# A nanobody on the helical face of a TusA-family protein

## The starting design and how it sits

The target is a sulfurtransferase TusA family protein from Pseudomonadota, perhaps one domain of a longer chain. Proteins of this family are known for carrying sulfur on a conserved cysteine.

Target sequence: MPEEKIVDARDTFCPGPLMELISFMKRAEIGDQLELLSTDEGSANDVPEWISKVGHELVSNEKIDDVWHIKVRKAK

The binder is a nanobody of 115 residues, numbered here sequentially along the chain.

Starting design: EVQLVESGGGLVQAGESLRLSCAASGSIANADVAGWYRQPPGKQREGVAAILISGVLRYAESVKGRFAISKANAKNTVYLQMNSLRPEDTAVYYCKVIIDLDPYWGQGTQVTVSS

Every structure and every outcome described here was computed; none was measured.

In the starting model, the nanobody lay across two helical stretches of the target and the loop residues C14 and P15. CDR2 did much of the work. Its A50 touched P15, L52 met L18 and D46, I53 rested on W50 and K53, S54 sat against E49, and R58 touched C14 while pairing its charge with D46. In CDR1, D32 hydrogen-bonded to W50 and V33 touched M19. In CDR3, K96 and I98 met M19, L101 reached M25, K26 and W50, and D102 formed a salt bridge with K26. This design was the first reference; each variant below is compared with the best design up to that point.

## CDR3 and the first residue of CDR2

The first variant was A50S/L101M. A50 was a small contact on the target's P15, and L101 lay against M25, K26 and W50. The pair was more likely to bind, by the model, and became the reference. S50 still touched P15, while M101 now met I22, M25 and K26, giving up W50; I98 lost its contact with I22. Methionine's long, nonpolar side chain may suit I22 and M25, but the two edits were not separated.

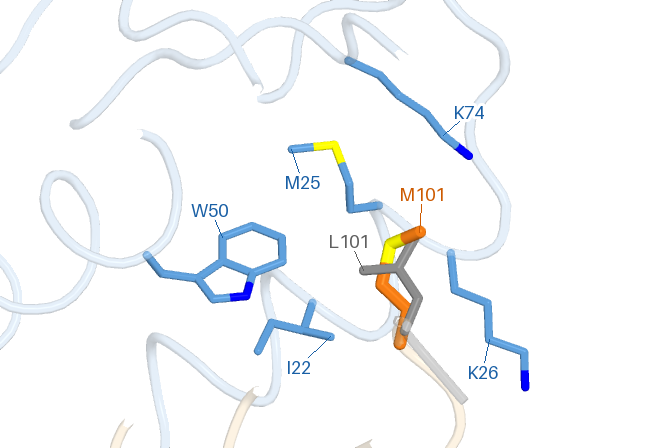
L101M beside target residues I22, M25, K26, W50 and K74, with the old side chain in gray, the new one in orange and the target in blue. Each close-up shows one of several predicted models, with close polar atoms joined by dashes; the description keeps to bonds found in a majority of the models.

K96W came next, at a CDR3 lysine that touched M19. This variant was far less likely to bind, by the model, and the reference stayed as it was. The whole binder shifted: W96 landed on C14 and P15, D32 gained a salt bridge with K53, and the backbone of D100 hydrogen-bonded to W50. In exchange, V33 and Y37 lost M19, and S50 lost P15. The large aromatic ring probably could not be accommodated without disturbing those contacts.

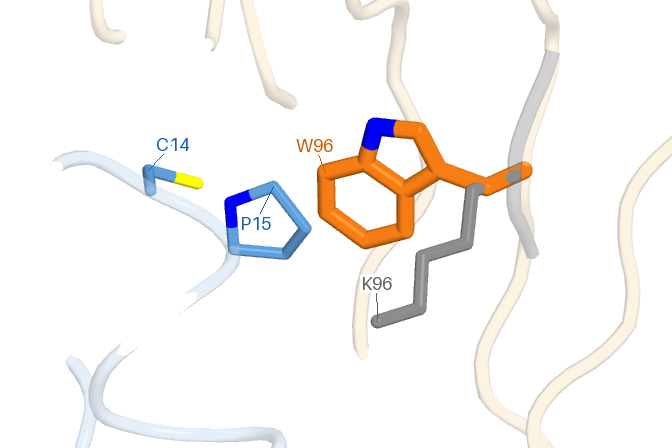
K96W near target residues C14 and P15, with the old binder laid onto the new pose.

## CDR2 over W50 and L18, with its CDR1 and CDR3 neighbors

The variant I53F/D102S changed a CDR2 side chain resting on W50 and K53, together with the CDR3 aspartate that formed a salt bridge with K26. It was a much poorer predicted binder and was not kept. F53 held W50 and K53 and added E49, while S102 kept only a hydrogen bond to K26. Losing a charge opposite K26 may have hurt, though the pair cannot show which edit was responsible.

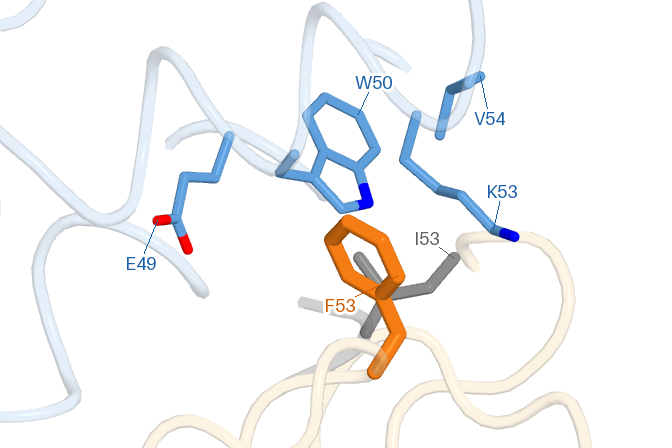
I53F beside target residues E49, W50, K53 and V54.

In D32S/L52M, the first edit replaced the CDR1 aspartate that hydrogen-bonded to W50 and lay against it; the second replaced a leucine touching P15, L18 and D46. By the model, binding became far less likely, so the reference was unchanged. S32 kept the hydrogen bond but not the broader contact with W50. M52 gained C14 but lost L18. Either loss could matter, and new contacts from V33, I53 and I98 did not make up for them.

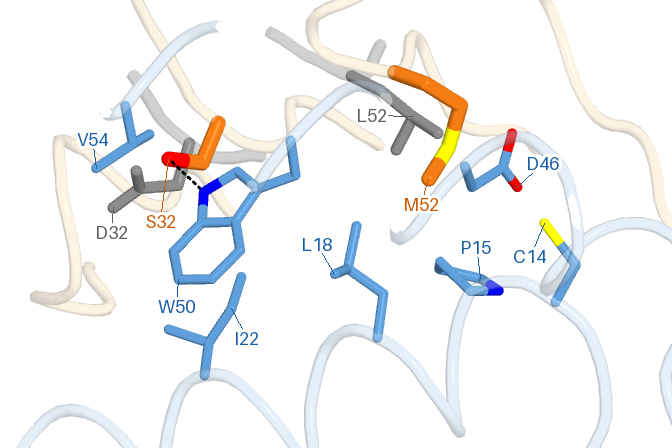
L52M and D32S with target residues C14, P15, L18, I22, D46, W50 and V54.

L52Q tested the same leucine alone, replacing its nonpolar side chain with a polar one. The prediction was again far worse, and L52 remained in the reference. The model did not settle on a reliable placement, so no new contacts can be read. A likely reason is that glutamine's polar end suits nonpolar P15 and L18 poorly.

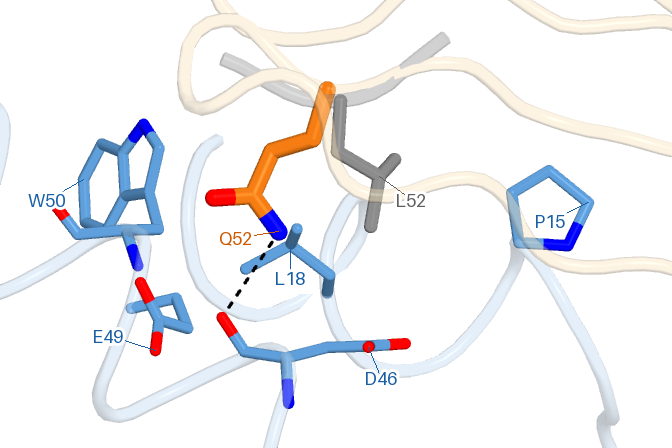
L52Q near target residues P15, L18, D46, E49 and W50.

## The end of CDR3, near K26

P103D put a negative charge at the end of CDR3, where P103 had only grazed the target's K26. The variant was a poorer predicted binder, by a plain margin rather than a large one, and the edit was dropped. D103 made no lasting contact with the target, not even with the oppositely charged K26. The contacts do not explain the decline.

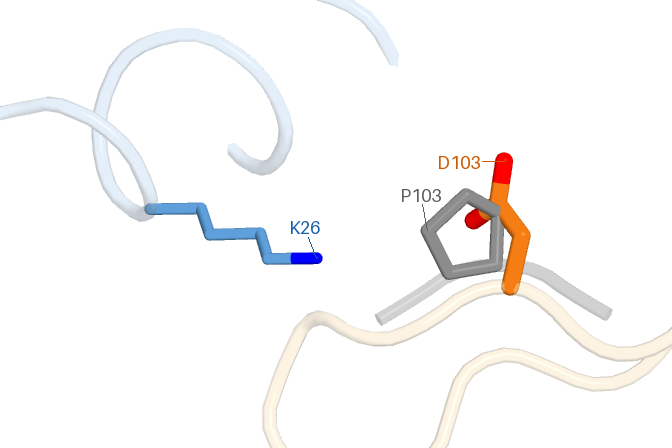
P103D near target residue K26.

## CDR2 from C14 to K53, with V33 of CDR1

V33W/R58N enlarged the CDR1 valine that touched M19 and removed the charge of the CDR2 arginine, which met C14 and formed a salt bridge with D46. This variant was far less likely to bind, by the model, and the reference carried on without it. No dependable arrangement emerged for either new residue. Loss of the charge pairing with D46 is one possible cause, but the bulk of W33 is another.

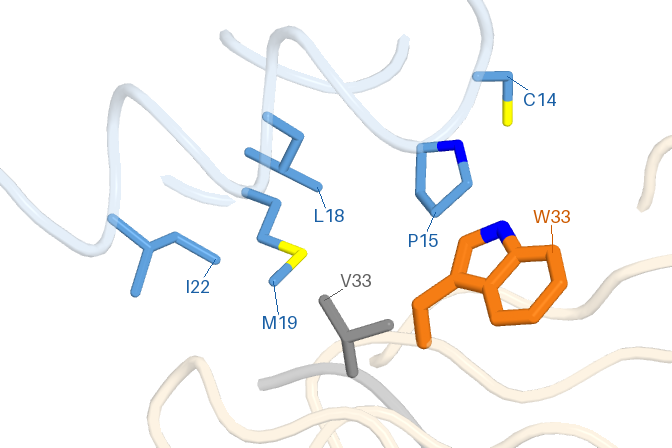
V33W near target residues C14, P15, L18, M19 and I22.

R58G took away the arginine side chain alone. It too was a much poorer predicted binder, and R58 stayed. Again the model gave no trustworthy interface. Because glycine has no side chain to offer C14 or D46, the loss of both contacts probably contributed.

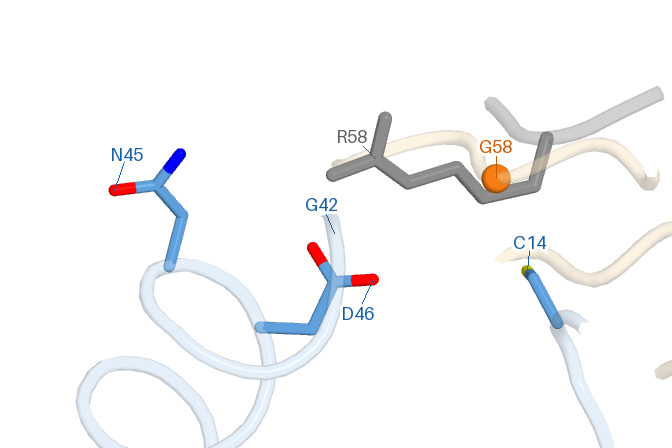
R58G near target residues C14, G42, N45 and D46.

S50P exchanged the small, polar residue touching P15 for a larger, nonpolar one. By the model, the variant was far less likely to bind, leaving S50 in place. Its position on the target could not be pinned down. Proline's extra bulk may be unwelcome where serine and alanine had both fitted against P15.

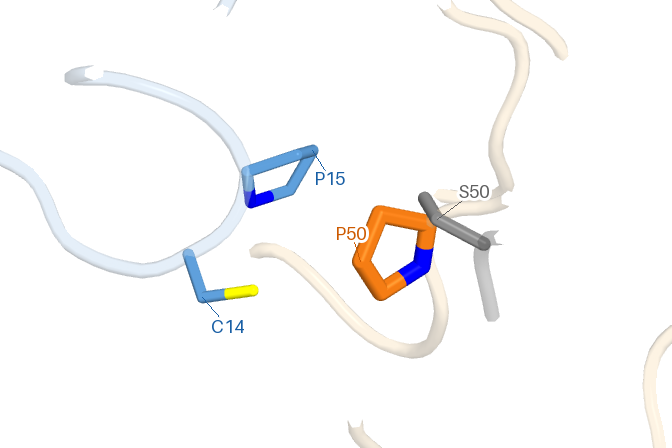
S50P near target residues C14 and P15.

I53A cut back the isoleucine that rested on W50 and K53. The variant fell far behind the reference as a predicted binder, and I53 was retained. No contacts could be assigned with confidence. Alanine is probably too small to cover the broad side chain of W50 as isoleucine does.

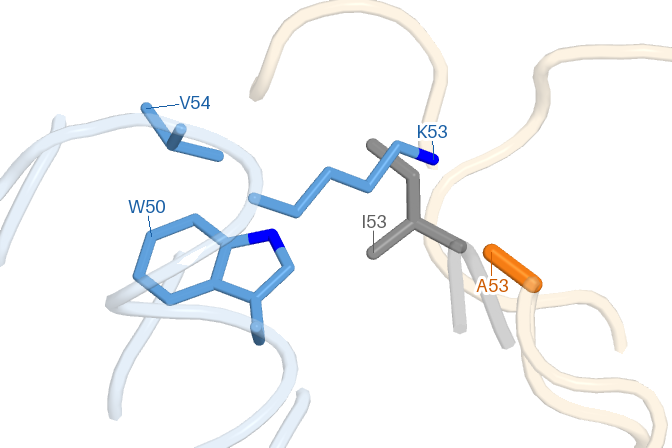
I53A near target residues W50, K53 and V54.

R58H returned to the arginine that touched C14 and paired with D46, this time with a shorter, aromatic replacement. It was a better predicted binder and became the new reference. H58 kept C14, added P15, and exchanged the salt bridge for contact and a hydrogen bond with D46. A compact ring that is also polar may serve both the loop and the acidic residue.

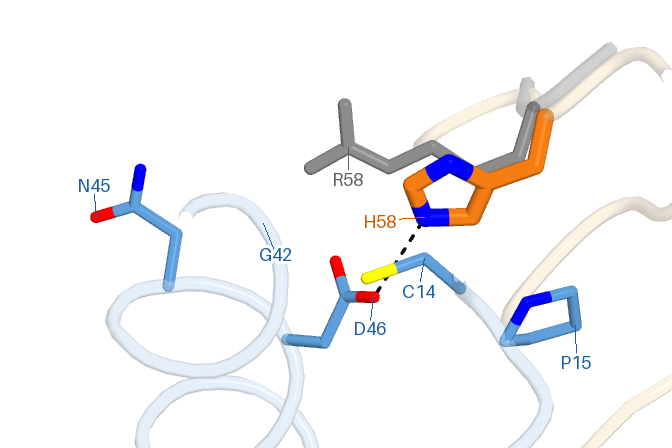
R58H near target residues C14, P15, G42, N45 and D46.

## CDR3 and CDR1 around K26 and W50

M101E placed a negative charge where M101 lay against I22, M25 and K26. The variant was much less likely to bind, by the model, so M101 was kept. E101 nevertheless held all three contacts, added W50, and hydrogen-bonded to H56 and to the backbone of K26; K96 also regained M19. More contacts did not mean a better prediction. One plausible cost is setting a charge against nonpolar I22 and M25.

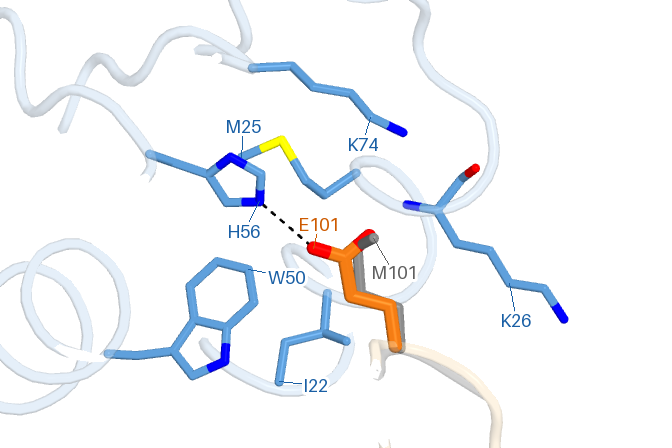
M101E near target residues I22, M25, K26, W50, H56 and K74.

D32M replaced the CDR1 aspartate, which touched W50 and hydrogen-bonded to it, with a nonpolar side chain. It proved a far poorer predicted binder, and D32 was left alone. The modelled position was too uncertain to yield contacts. Methionine's side chain cannot replace the aspartate's polar interaction, which may account for the drop.

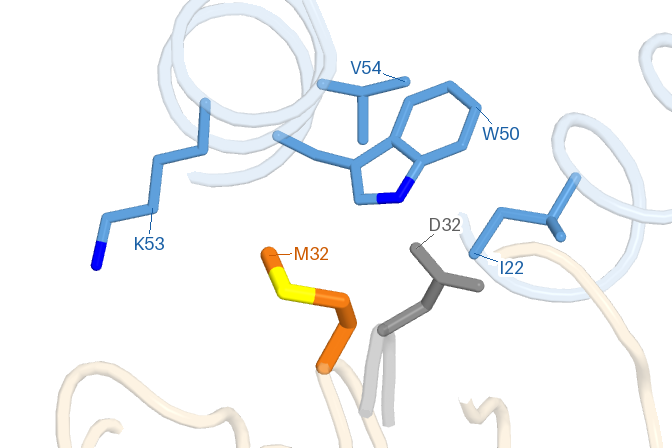
D32M near target residues I22, W50, K53 and V54.

H58R/M101L restored the starting residues at two positions while keeping S50. H58 had met C14, P15 and D46; M101 had met I22, M25 and K26. The variant was a plainly poorer predicted binder, and the reference stood. R58 recovered its salt bridge with D46 but lost P15, as did L52. L101 held its three contacts and regained W50, while K96 touched M19 and I98 touched I22. The earlier R58H comparison suggests that restoring arginine carried a cost; the share due to leucine remains unknown.

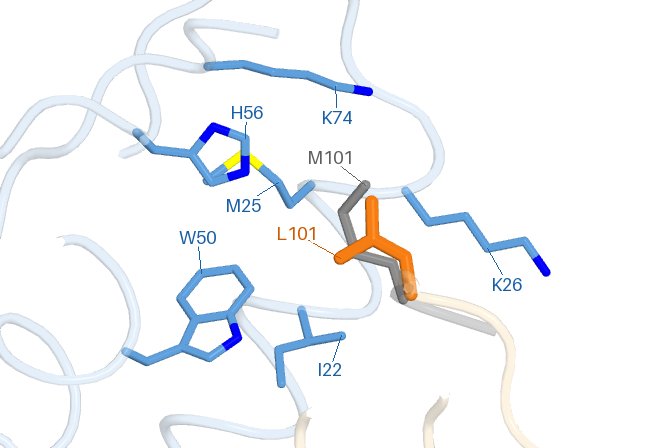
M101L near target residues I22, M25, K26, W50, H56 and K74.

## CDR2 beside D46 and E49

S54E swapped a small, polar residue resting against E49 for a longer, negatively charged one. The model considered this variant far less likely to bind, and S54 stayed. It offered no reliable new contacts. Repulsion between the two glutamates is a likely problem.

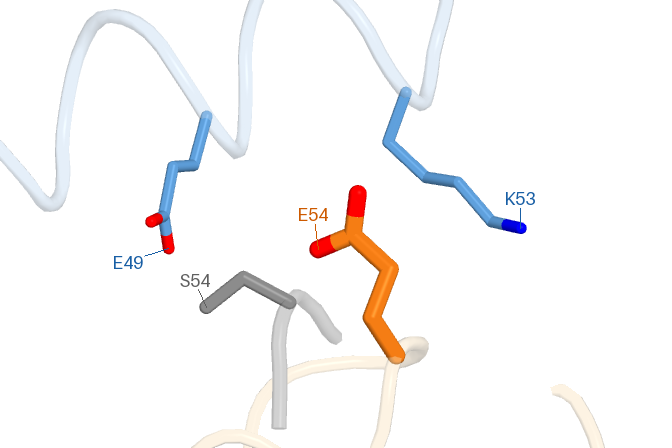
S54E near target residues E49 and K53.

V56T changed a nonpolar residue that only brushed D46 into a polar one of similar size. This was a better predicted binder, and the edit was carried forward. T56 formed a hydrogen bond with E49, which may explain the gain: the threonine offers E49 a polar partner without adding charge.

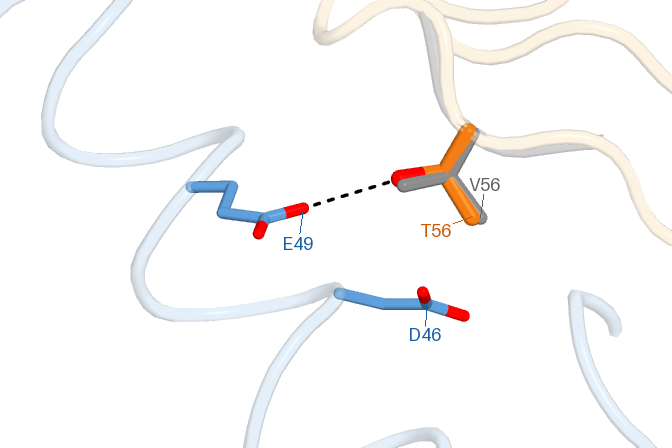
V56T near target residues D46 and E49.

## The finished complex

The best design overall was this last reference, carrying A50S, L101M, V56T and R58H. It was a far better predicted binder than the starting design.

Final design: EVQLVESGGGLVQAGESLRLSCAASGSIANADVAGWYRQPPGKQREGVASILISGTLHYAESVKGRFAISKANAKNTVYLQMNSLRPEDTAVYYCKVIIDMDPYWGQGTQVTVSS

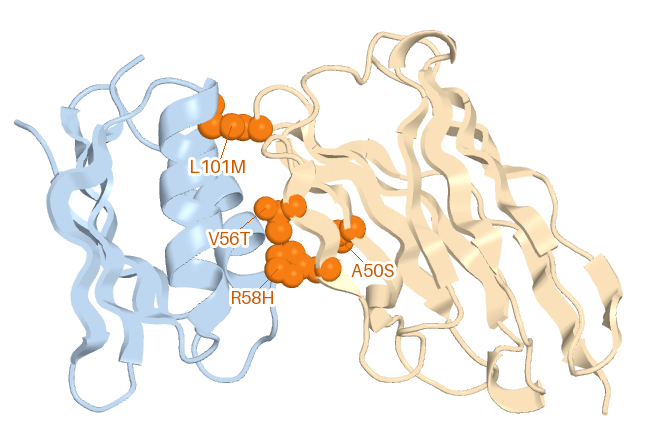
The whole final complex, with the target in pale blue, the binder in pale orange and the side chains that differ from the start shown as orange spheres.

## What this target wants from a binder

The predictions favor a CDR2 that matches each part of the target in turn. Against P15, position 50 should stay small: serine is in the best design, alanine was tolerated at the start, and proline fared badly. Position 52 favors leucine against P15 and L18; glutamine failed alone, while methionine failed only alongside D32S. Position 53 favors isoleucine over alanine on W50 and K53, with phenylalanine unresolved because D102 changed too.

Near the acidic residues, histidine at 58 is favored over arginine for C14, P15 and D46, and glycine is best avoided. Small, uncharged polar residues suit E49: serine at 54 and threonine at 56, with glutamate at 54 disfavored.

In CDR1, the predictions favor keeping D32 for its polar contact with W50. V33 touches M19, but its tryptophan replacement was never tested alone. In CDR3, a nonpolar side chain at 101 suits I22 and M25 better than glutamate; methionine is in the best design, though its advantage over leucine was not isolated. D102 is worth keeping for its salt bridge with K26, with similar caution. Tryptophan at 96 and aspartate at 103 are best avoided, the latter for reasons the contacts leave open.